How does a binder grip a surface that mixes oily side chains with charged ones? Nonpolar groups favor burial, while charges need water or a partner. Our target, a BrnT family toxin from the Rhizobium/Agrobacterium group, poses this problem across its strands and neighboring helices.

Target sequence: MKITFDETKRAKTLRERQLDMAHLTIDFFEHATVFEARDDRFMAIGEFDGLAVTVIFKFLGTEAISVISFRRASRKERTWI

Starting nanobody: QVQLQESGGGSVQAGGSLKLSCAASGRALSLTVEGWFRQAPGQDREFVATIKIFGRTEYADSVKGRFTISRDNAKNTGYLQMNSLKPEDTAVYYCAAIRRTVDDGFIELEYWGQGTQVTVSS

Structure prediction before any mutation:
């Protein structure tokens, strides 16, 4: 499974939130609680470097995912860690 | 709505093999966790194996190395290959799935099949 993302979005997320999409690993997704969302998107809620985070992603076929958003988890979201 | 139906159970001699199937209808199960549980008479239902959305598998210690869980997403079907069967594996086997959605808040739904009997003779 390959992890992909838009480079402009990665740079903005790193600048504004100090979270780097390029540091996400398959291990994070394997341990996260994953929810279905609208428009064939998924929400992964888990721990990353000691932080509670939420990652929005899509599947790109069977062999890759595209990370759309990477942010701190909300209070409600944290209850799923 | 998701409906699960097990098949492939039956009687086999110790040391034999069986392959269980779990057919899903409704929404695809490839999007959530899928697992197998079993219950022998007079016992609590126990965990056997699970396969997660990204393909990570976990097994109960009692079946590790003998059982293999797998999934065919194109057919919406999960499988449990059971090798080197022992009389202690005799039970009703249930497949189960968890579907999680953010629609109307964070909702988690459990689905269970009806069960299929596996009997292993000495």
């Amino acid at each position: 499974m390959k992890i992909t993302f838009d480079e402009t979005k990665r740079a903005k997320t790193l600048r504004e939130r100090q979270l780097d999409m390029a540091h996400l690993t398959i291990d994070f997704f394997e341990h996260a609680t994953v929810f279905e969302a609208r428009d064939d998107r998924f929400m992964a809620i888990g721990e990353f470097d000691g932080l509670a985070v939420t990652v929005i992603f899509k599947f790109l076929g069977t062999e890759a995912i595209s990370v759309i958003s990477f942010r701190r988890a909300s209070r409600k979201e944290r209850t799923w860690i | 709505q998701v409906q699960l139906q097990e098949s492939g159970g039956g009687s086999v001699q110790a040391g034999g093999s069986l392959k269980l199937s779990c057919a899903a209808s409704g929404r695809a199960l490839s999007l959530t966790v899928e697992g197998w549980f079993r219950q022998a008479p007079g016992q609590d239902r126990e965990f056997v194996a699970t396969i997660k959305i990204f393909g990570r598998t976990e097994y109960a210690d009692s079946v590790k190395g003998r059982f293999t869980i797998s999934r065919d997403n194109a057919k919406n079907t999960g499988y449990l290959q059971m090798n080197s069967l022992k009389p202690e594996d005799t039970a009703v086997y249930y497949c189960a799935a968890i579907r999680r959605t953010v629609d109307d808040g964070f909702i988690e739904l459990e689905y269970w099949g009806q069960g299929t009997q596996v009997t292993v003779s000495s």

Numbering runs sequentially along each chain, without an antibody scheme. All structures and binding effects here are computed, and none has been tested experimentally. Each variant is compared with the parent sequence, the best design so far. Substitutions are always in the binder.

## Variant 1

We begin with tyrosine in place of Arg99 and lysine in place of Phe106, which are expected to reduce affinity greatly. No reliable pose emerges. In the parent, these CDR3 residues pair with target Glu36 and cover a largely nonpolar patch around target Phe35, respectively. Either loss could matter.

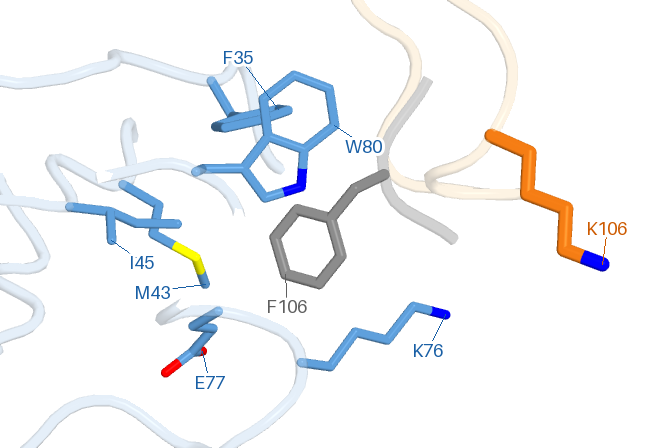
Lysine replacing Phe106, overlaid on the parent pose near Phe35, Met43 and Trp80, with the old side chain gray, the new orange and target residues blue. The close-ups each come from a single predicted structure, whose polar contacts are dashed; a bond that most other predictions lack is treated as absent in the text.

## Variant 2

With tyrosine in place of Phe54 and asparagine in place of Arg100, we expect much weaker affinity. The pose is again uncertain. The parent's Phe54, in CDR2, nestles among target Met1, Phe29, Phe57, Phe59 and Ile65, where a hydroxyl may be unwelcome. Arg100's contacts with target Thr33 and Phe35 are also at stake.

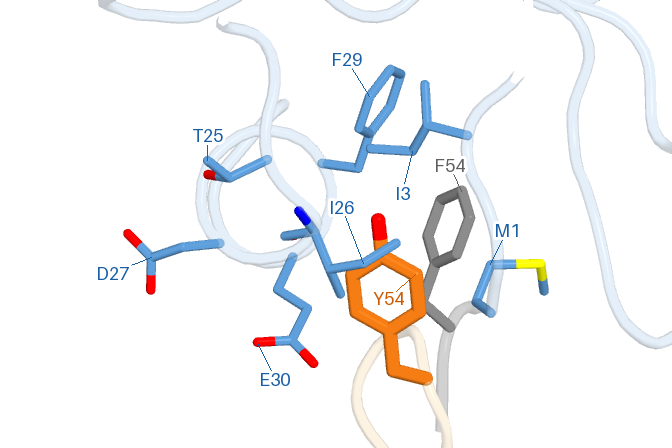
Tyrosine replacing Phe54, overlaid on the parent pose near target Met1, Phe29 and Glu30.

## Variant 3

Arginine in place of Leu29, with serine in place of Leu109, is expected to enhance affinity. Neither leucine held a steady contact. Arg29, in CDR1, now lies against target Phe59 and hydrogen-bonds to the Gly61 backbone, while binder Arg27 pairs with target Asp40. Ser109 makes no lasting contact, so CDR1 is the likelier source. This becomes the parent sequence.

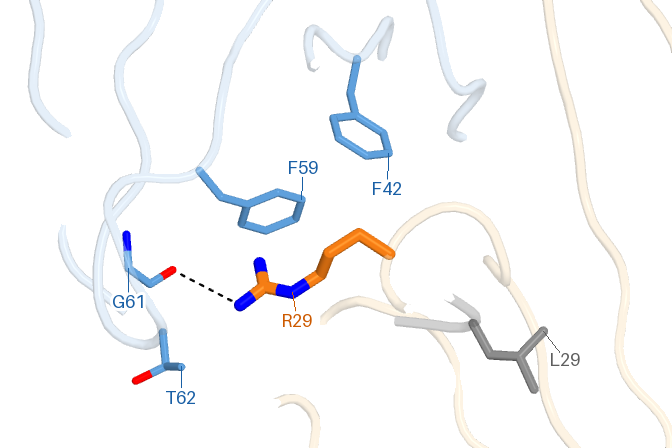
Arginine replacing Leu29 near target Phe59 and Gly61, with the old binder overlaid on the new pose.

## Variant 4

Next come tryptophan in place of Phe54 and asparagine in place of Asp103, and expected affinity falls. Tryptophan keeps the pocket contacts and hydrogen-bonds to target Phe29's backbone. Asn103 trades a salt bridge with target Arg38 for a backbone hydrogen bond. Extra bulk or lost charge could be responsible.

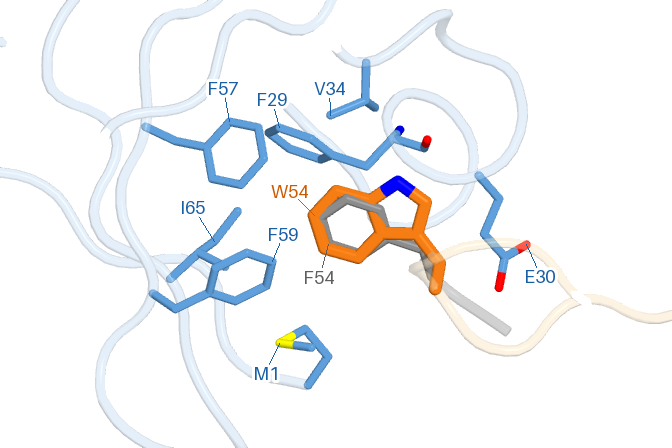
Tryptophan replacing Phe54 among target Phe29, Phe57 and Phe59.

## Variant 5

Proline in place of Phe54 and methionine in place of Arg99 are expected to reduce affinity sharply. The model finds no dependable pose. Proline is probably too small for the pocket, and methionine cannot form arginine's salt bridge with target Glu36.

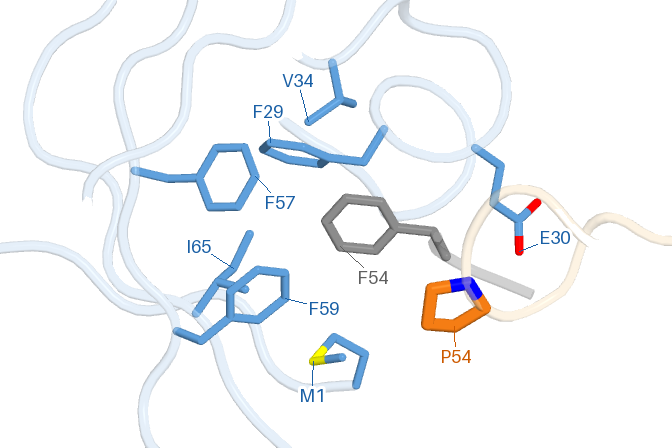
Proline replacing Phe54, overlaid on the parent pose near target Phe29 and Phe57.

## Variant 6

For tyrosine in place of Phe54 with glycine in place of Glu108, the expected drop in affinity is large. Tyrosine retains only target Met1 and Phe29, and binder Ile53 and Arg56 lose target Val34 and His31, suggesting that CDR2 is unseated. Glu108 had only grazed target Trp80.

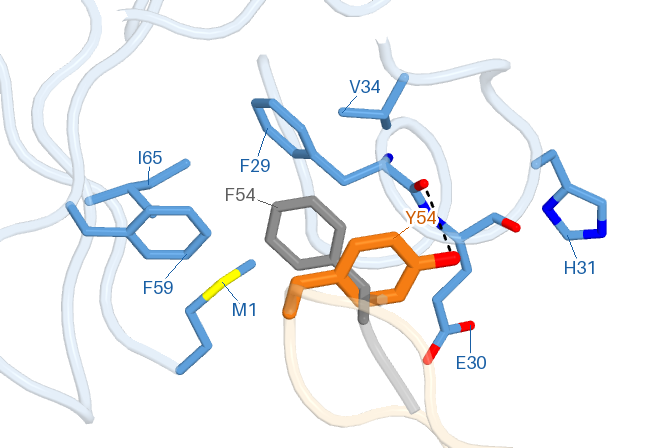
Tyrosine replacing Phe54 near target Met1, Phe29 and His31.

## Variant 7

Pairing tyrosine in place of Phe54 with threonine in place of Asp104 is expected to reduce affinity. Thr104 gives up a marginal contact with target Arg38. Tyrosine again loses target Phe57, Phe59 and Ile65, and this repetition suggests that the oily pocket resists its hydroxyl.

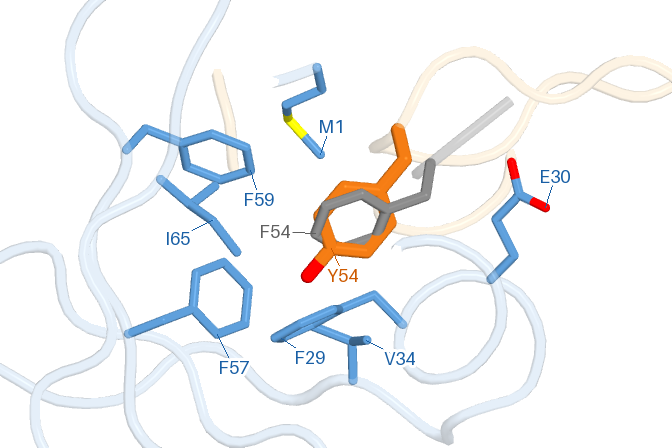
Tyrosine replacing Phe54 near target Phe29, Phe57 and Ile65.

## Variant 8

With lysine in place of Arg29 and tyrosine in place of Arg100, lower affinity is expected. Tyr100 keeps its backbone bond to target Glu36 and adds contact with Trp80. Lys29, however, loses arginine's contacts, and binder Arg27 releases target Asp40. Positive charge alone seems insufficient at position 29.

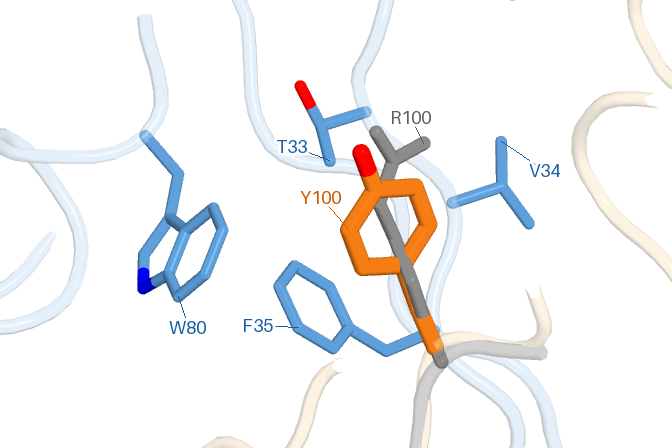
Tyrosine replacing Arg100 beside target Thr33, Phe35 and Trp80.

## Variant 9

Threonine in place of Ser30 and asparagine in place of Thr101 should reduce affinity, the model predicts. Both positions still touch target Glu36, and Thr30 also reaches Phe42. Binder Arg27 loses a salt bridge to Glu36, perhaps because larger neighbors crowd that carboxylate.

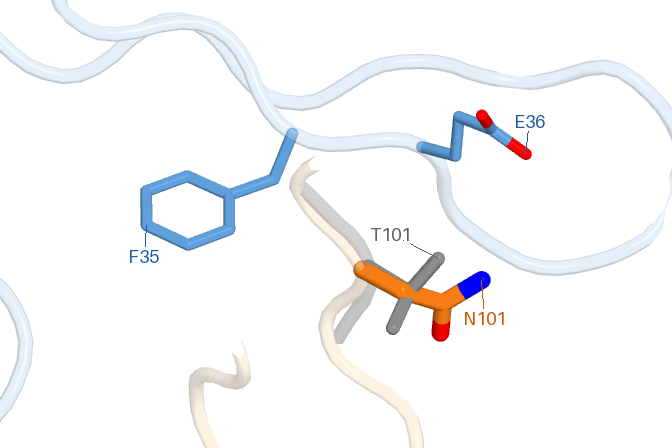
Asparagine replacing Thr101 beside target Phe35 and Glu36.

## Variant 10

Now take threonine in place of Ala28 and glycine in place of Ser30, which raise the expected affinity. Position 28 has no steady contact either way. Where serine rested against target Glu36, glycine hydrogen-bonds to it through the backbone. Arg29 leaves target Phe59, pairs with Glu36 and bonds to the Ala37 backbone, while binder Arg27 loses its salt bridges. Glycine's smallness and flexibility plausibly permit this rearrangement. We carry both substitutions forward.

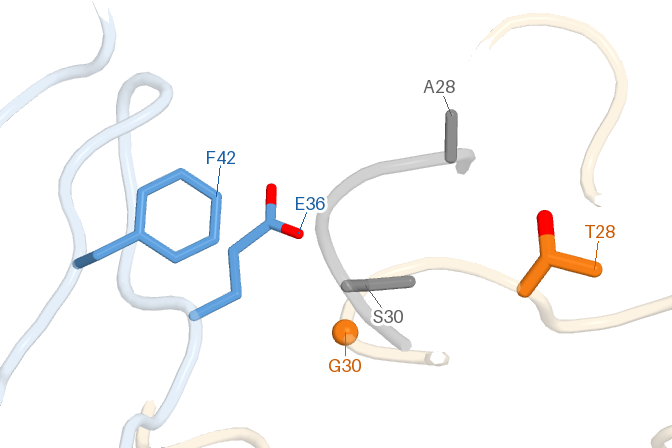
Glycine replacing Ser30 and threonine replacing Ala28, with target Glu36 and Phe42.

## Variant 11

Tyrosine in place of Arg56 and leucine in place of Phe106 bring a steep expected loss of affinity. Tyr56 touches target His31 without arginine's hydrogen bond. Leucine no longer reaches target Met43, Ile45 or Lys76, suggesting that this patch needs breadth as well as oiliness. Binder Asp104 also loses its salt bridge with target Arg38.

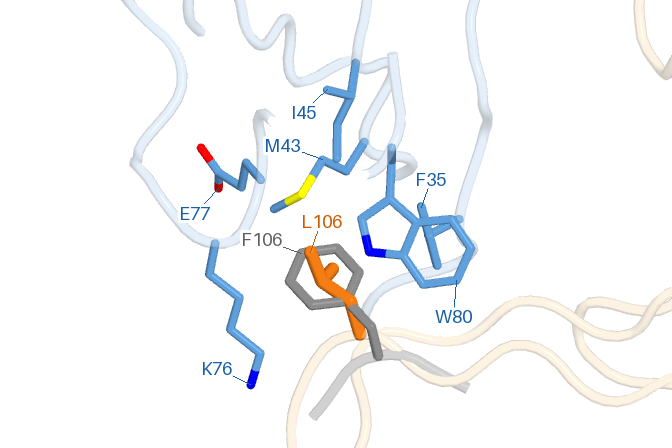
Leucine replacing Phe106 among target Phe35, Met43, Ile45 and Trp80.

## Variant 12

Putting phenylalanine in place of Arg29 and alanine in place of Gly30 is expected to reduce affinity. Both positions lose hold of target Glu36, and the Asp104 salt bridge disappears. Phenylalanine cannot pair with a carboxylate, and even a methyl at position 30 may disturb the backbone's approach.

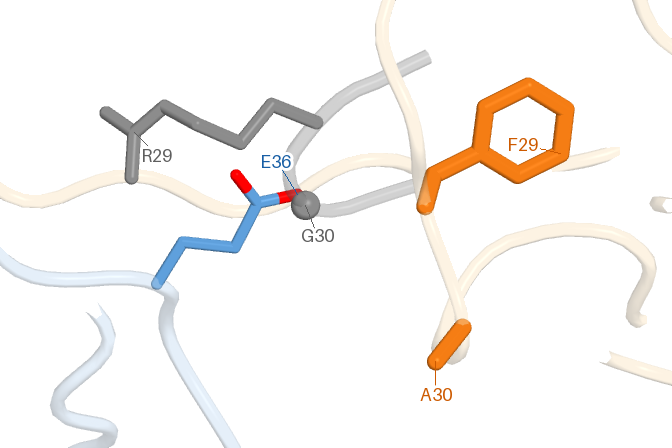
Phenylalanine replacing Arg29 and alanine replacing Gly30 near target Glu36, with the old binder overlaid on the new pose.

## Variant 13

We expect weaker affinity from asparagine in place of Gly30 with tyrosine in place of Thr101. Both new residues touch target Glu36, and Asn30 hydrogen-bonds to it, but Arg29 loses Glu36 and Ala37. New bonds from binder Lys52 to the target backbone apparently do not compensate.

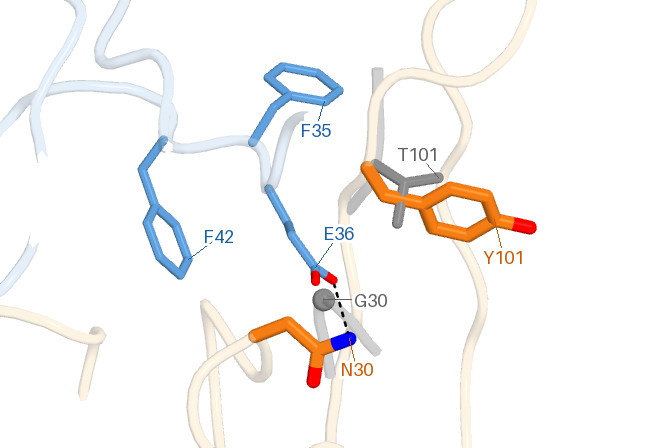
Asparagine replacing Gly30 and tyrosine replacing Thr101 near target Phe35 and Glu36.

## Variant 14

Phenylalanine in place of Thr101, alongside glutamate in place of Phe106, is expected to reduce affinity severely. Phe101 leans on target Glu36, and Arg29's hold loosens. Glu106 gains a salt bridge with target Lys76 but abandons Met43, Ile45 and Trp80. The charge pair probably cannot repay the lost nonpolar burial.

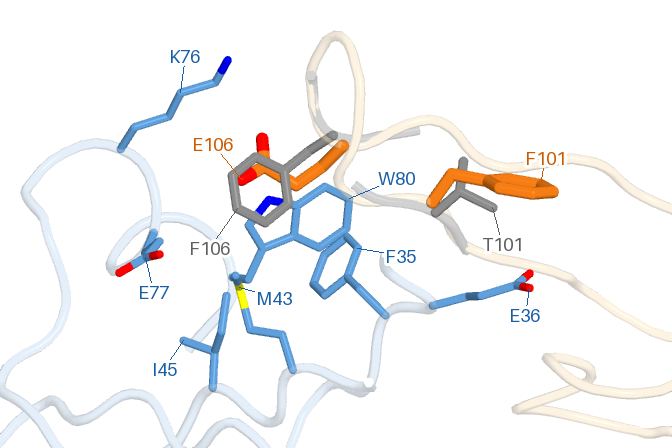
Glutamate replacing Phe106 and phenylalanine replacing Thr101, with target Phe35, Glu36, Lys76 and Trp80.

## Variant 15

Given alanine in place of Thr28 and leucine in place of Arg29, expected affinity declines. Position 28 stays clear of the target. Leucine merely brushes target Glu36, and Gly30's bond to it vanishes, although binder Arg99 now pairs with it. Arg29 and Gly30 seem to work together.

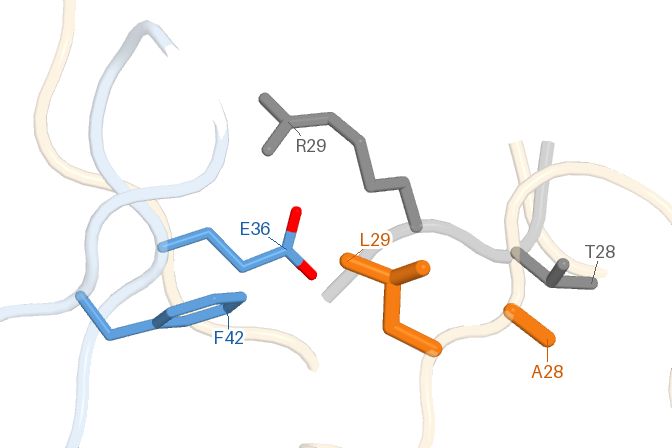
Leucine replacing Arg29 and alanine replacing Thr28 near target Glu36 and Phe42, with the old binder overlaid on the new pose.

## Variant 16

Glutamine in place of Arg56 and phenylalanine in place of Ile107 are expected to leave affinity about unchanged. Gln56 exchanges a hydrogen bond with target His31 for one to the Glu30 backbone, plausibly an even trade. Position 107 only skims target Phe35 either way. The parent sequence stays.

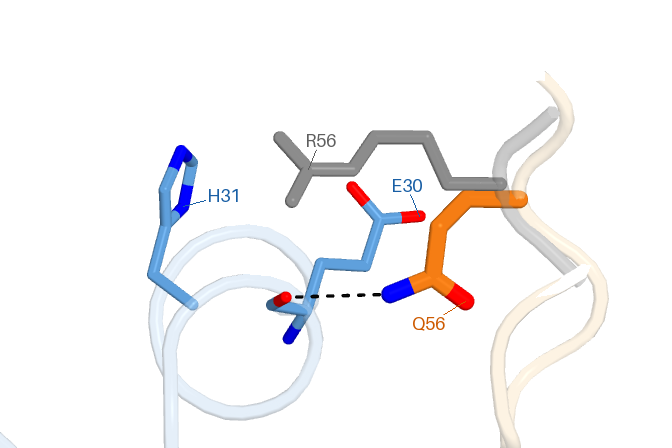
Glutamine replacing Arg56 beside target Glu30 and His31.

## What this target wants

The best design is variant 10, carrying Thr28, Arg29, Gly30 and Ser109. Its interface is confidently modeled, and its predicted affinity is far above that of the start.

Final sequence: QVQLQESGGGSVQAGGSLKLSCAASGRTRGLTVEGWFRQAPGQDREFVATIKIFGRTEYADSVKGRFTISRDNAKNTGYLQMNSLKPEDTAVYYCAAIRRTVDDGFIESEYWGQGTQVTVSS

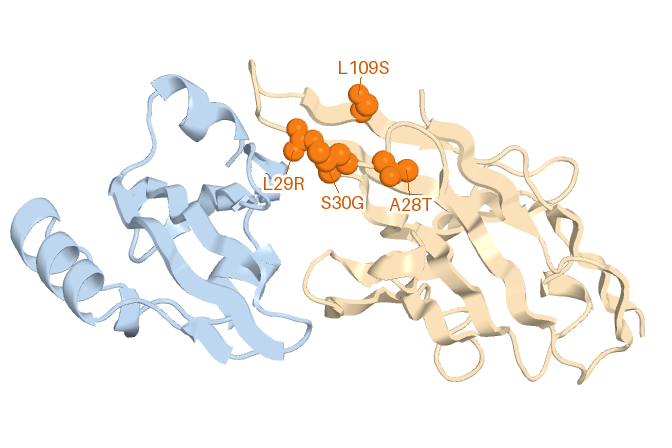
The final complex, with the target pale blue, the binder pale orange and side chains that differ from the start as orange spheres.

Because substitutions came in pairs, individual roles remain inferences. The predictions favor phenylalanine at binder position 54, in the pocket around target Phe29 and Phe57, and at 106, across target Phe35, Met43, Ile45 and Trp80.

Between these anchors, they favor polar partners for target Glu36: arginine at 29, glycine at 30, and backbone hydrogen bonds from Arg100 and Val102. They also favor keeping Asp103 and Asp104 near target Arg38, while position 56 appears to accept either arginine or glutamine.

The predictions argue against a hydroxyl or a change of size at 54, a charged or smaller residue at 106, a side chain at 30, and new contacts bought by giving up these anchors.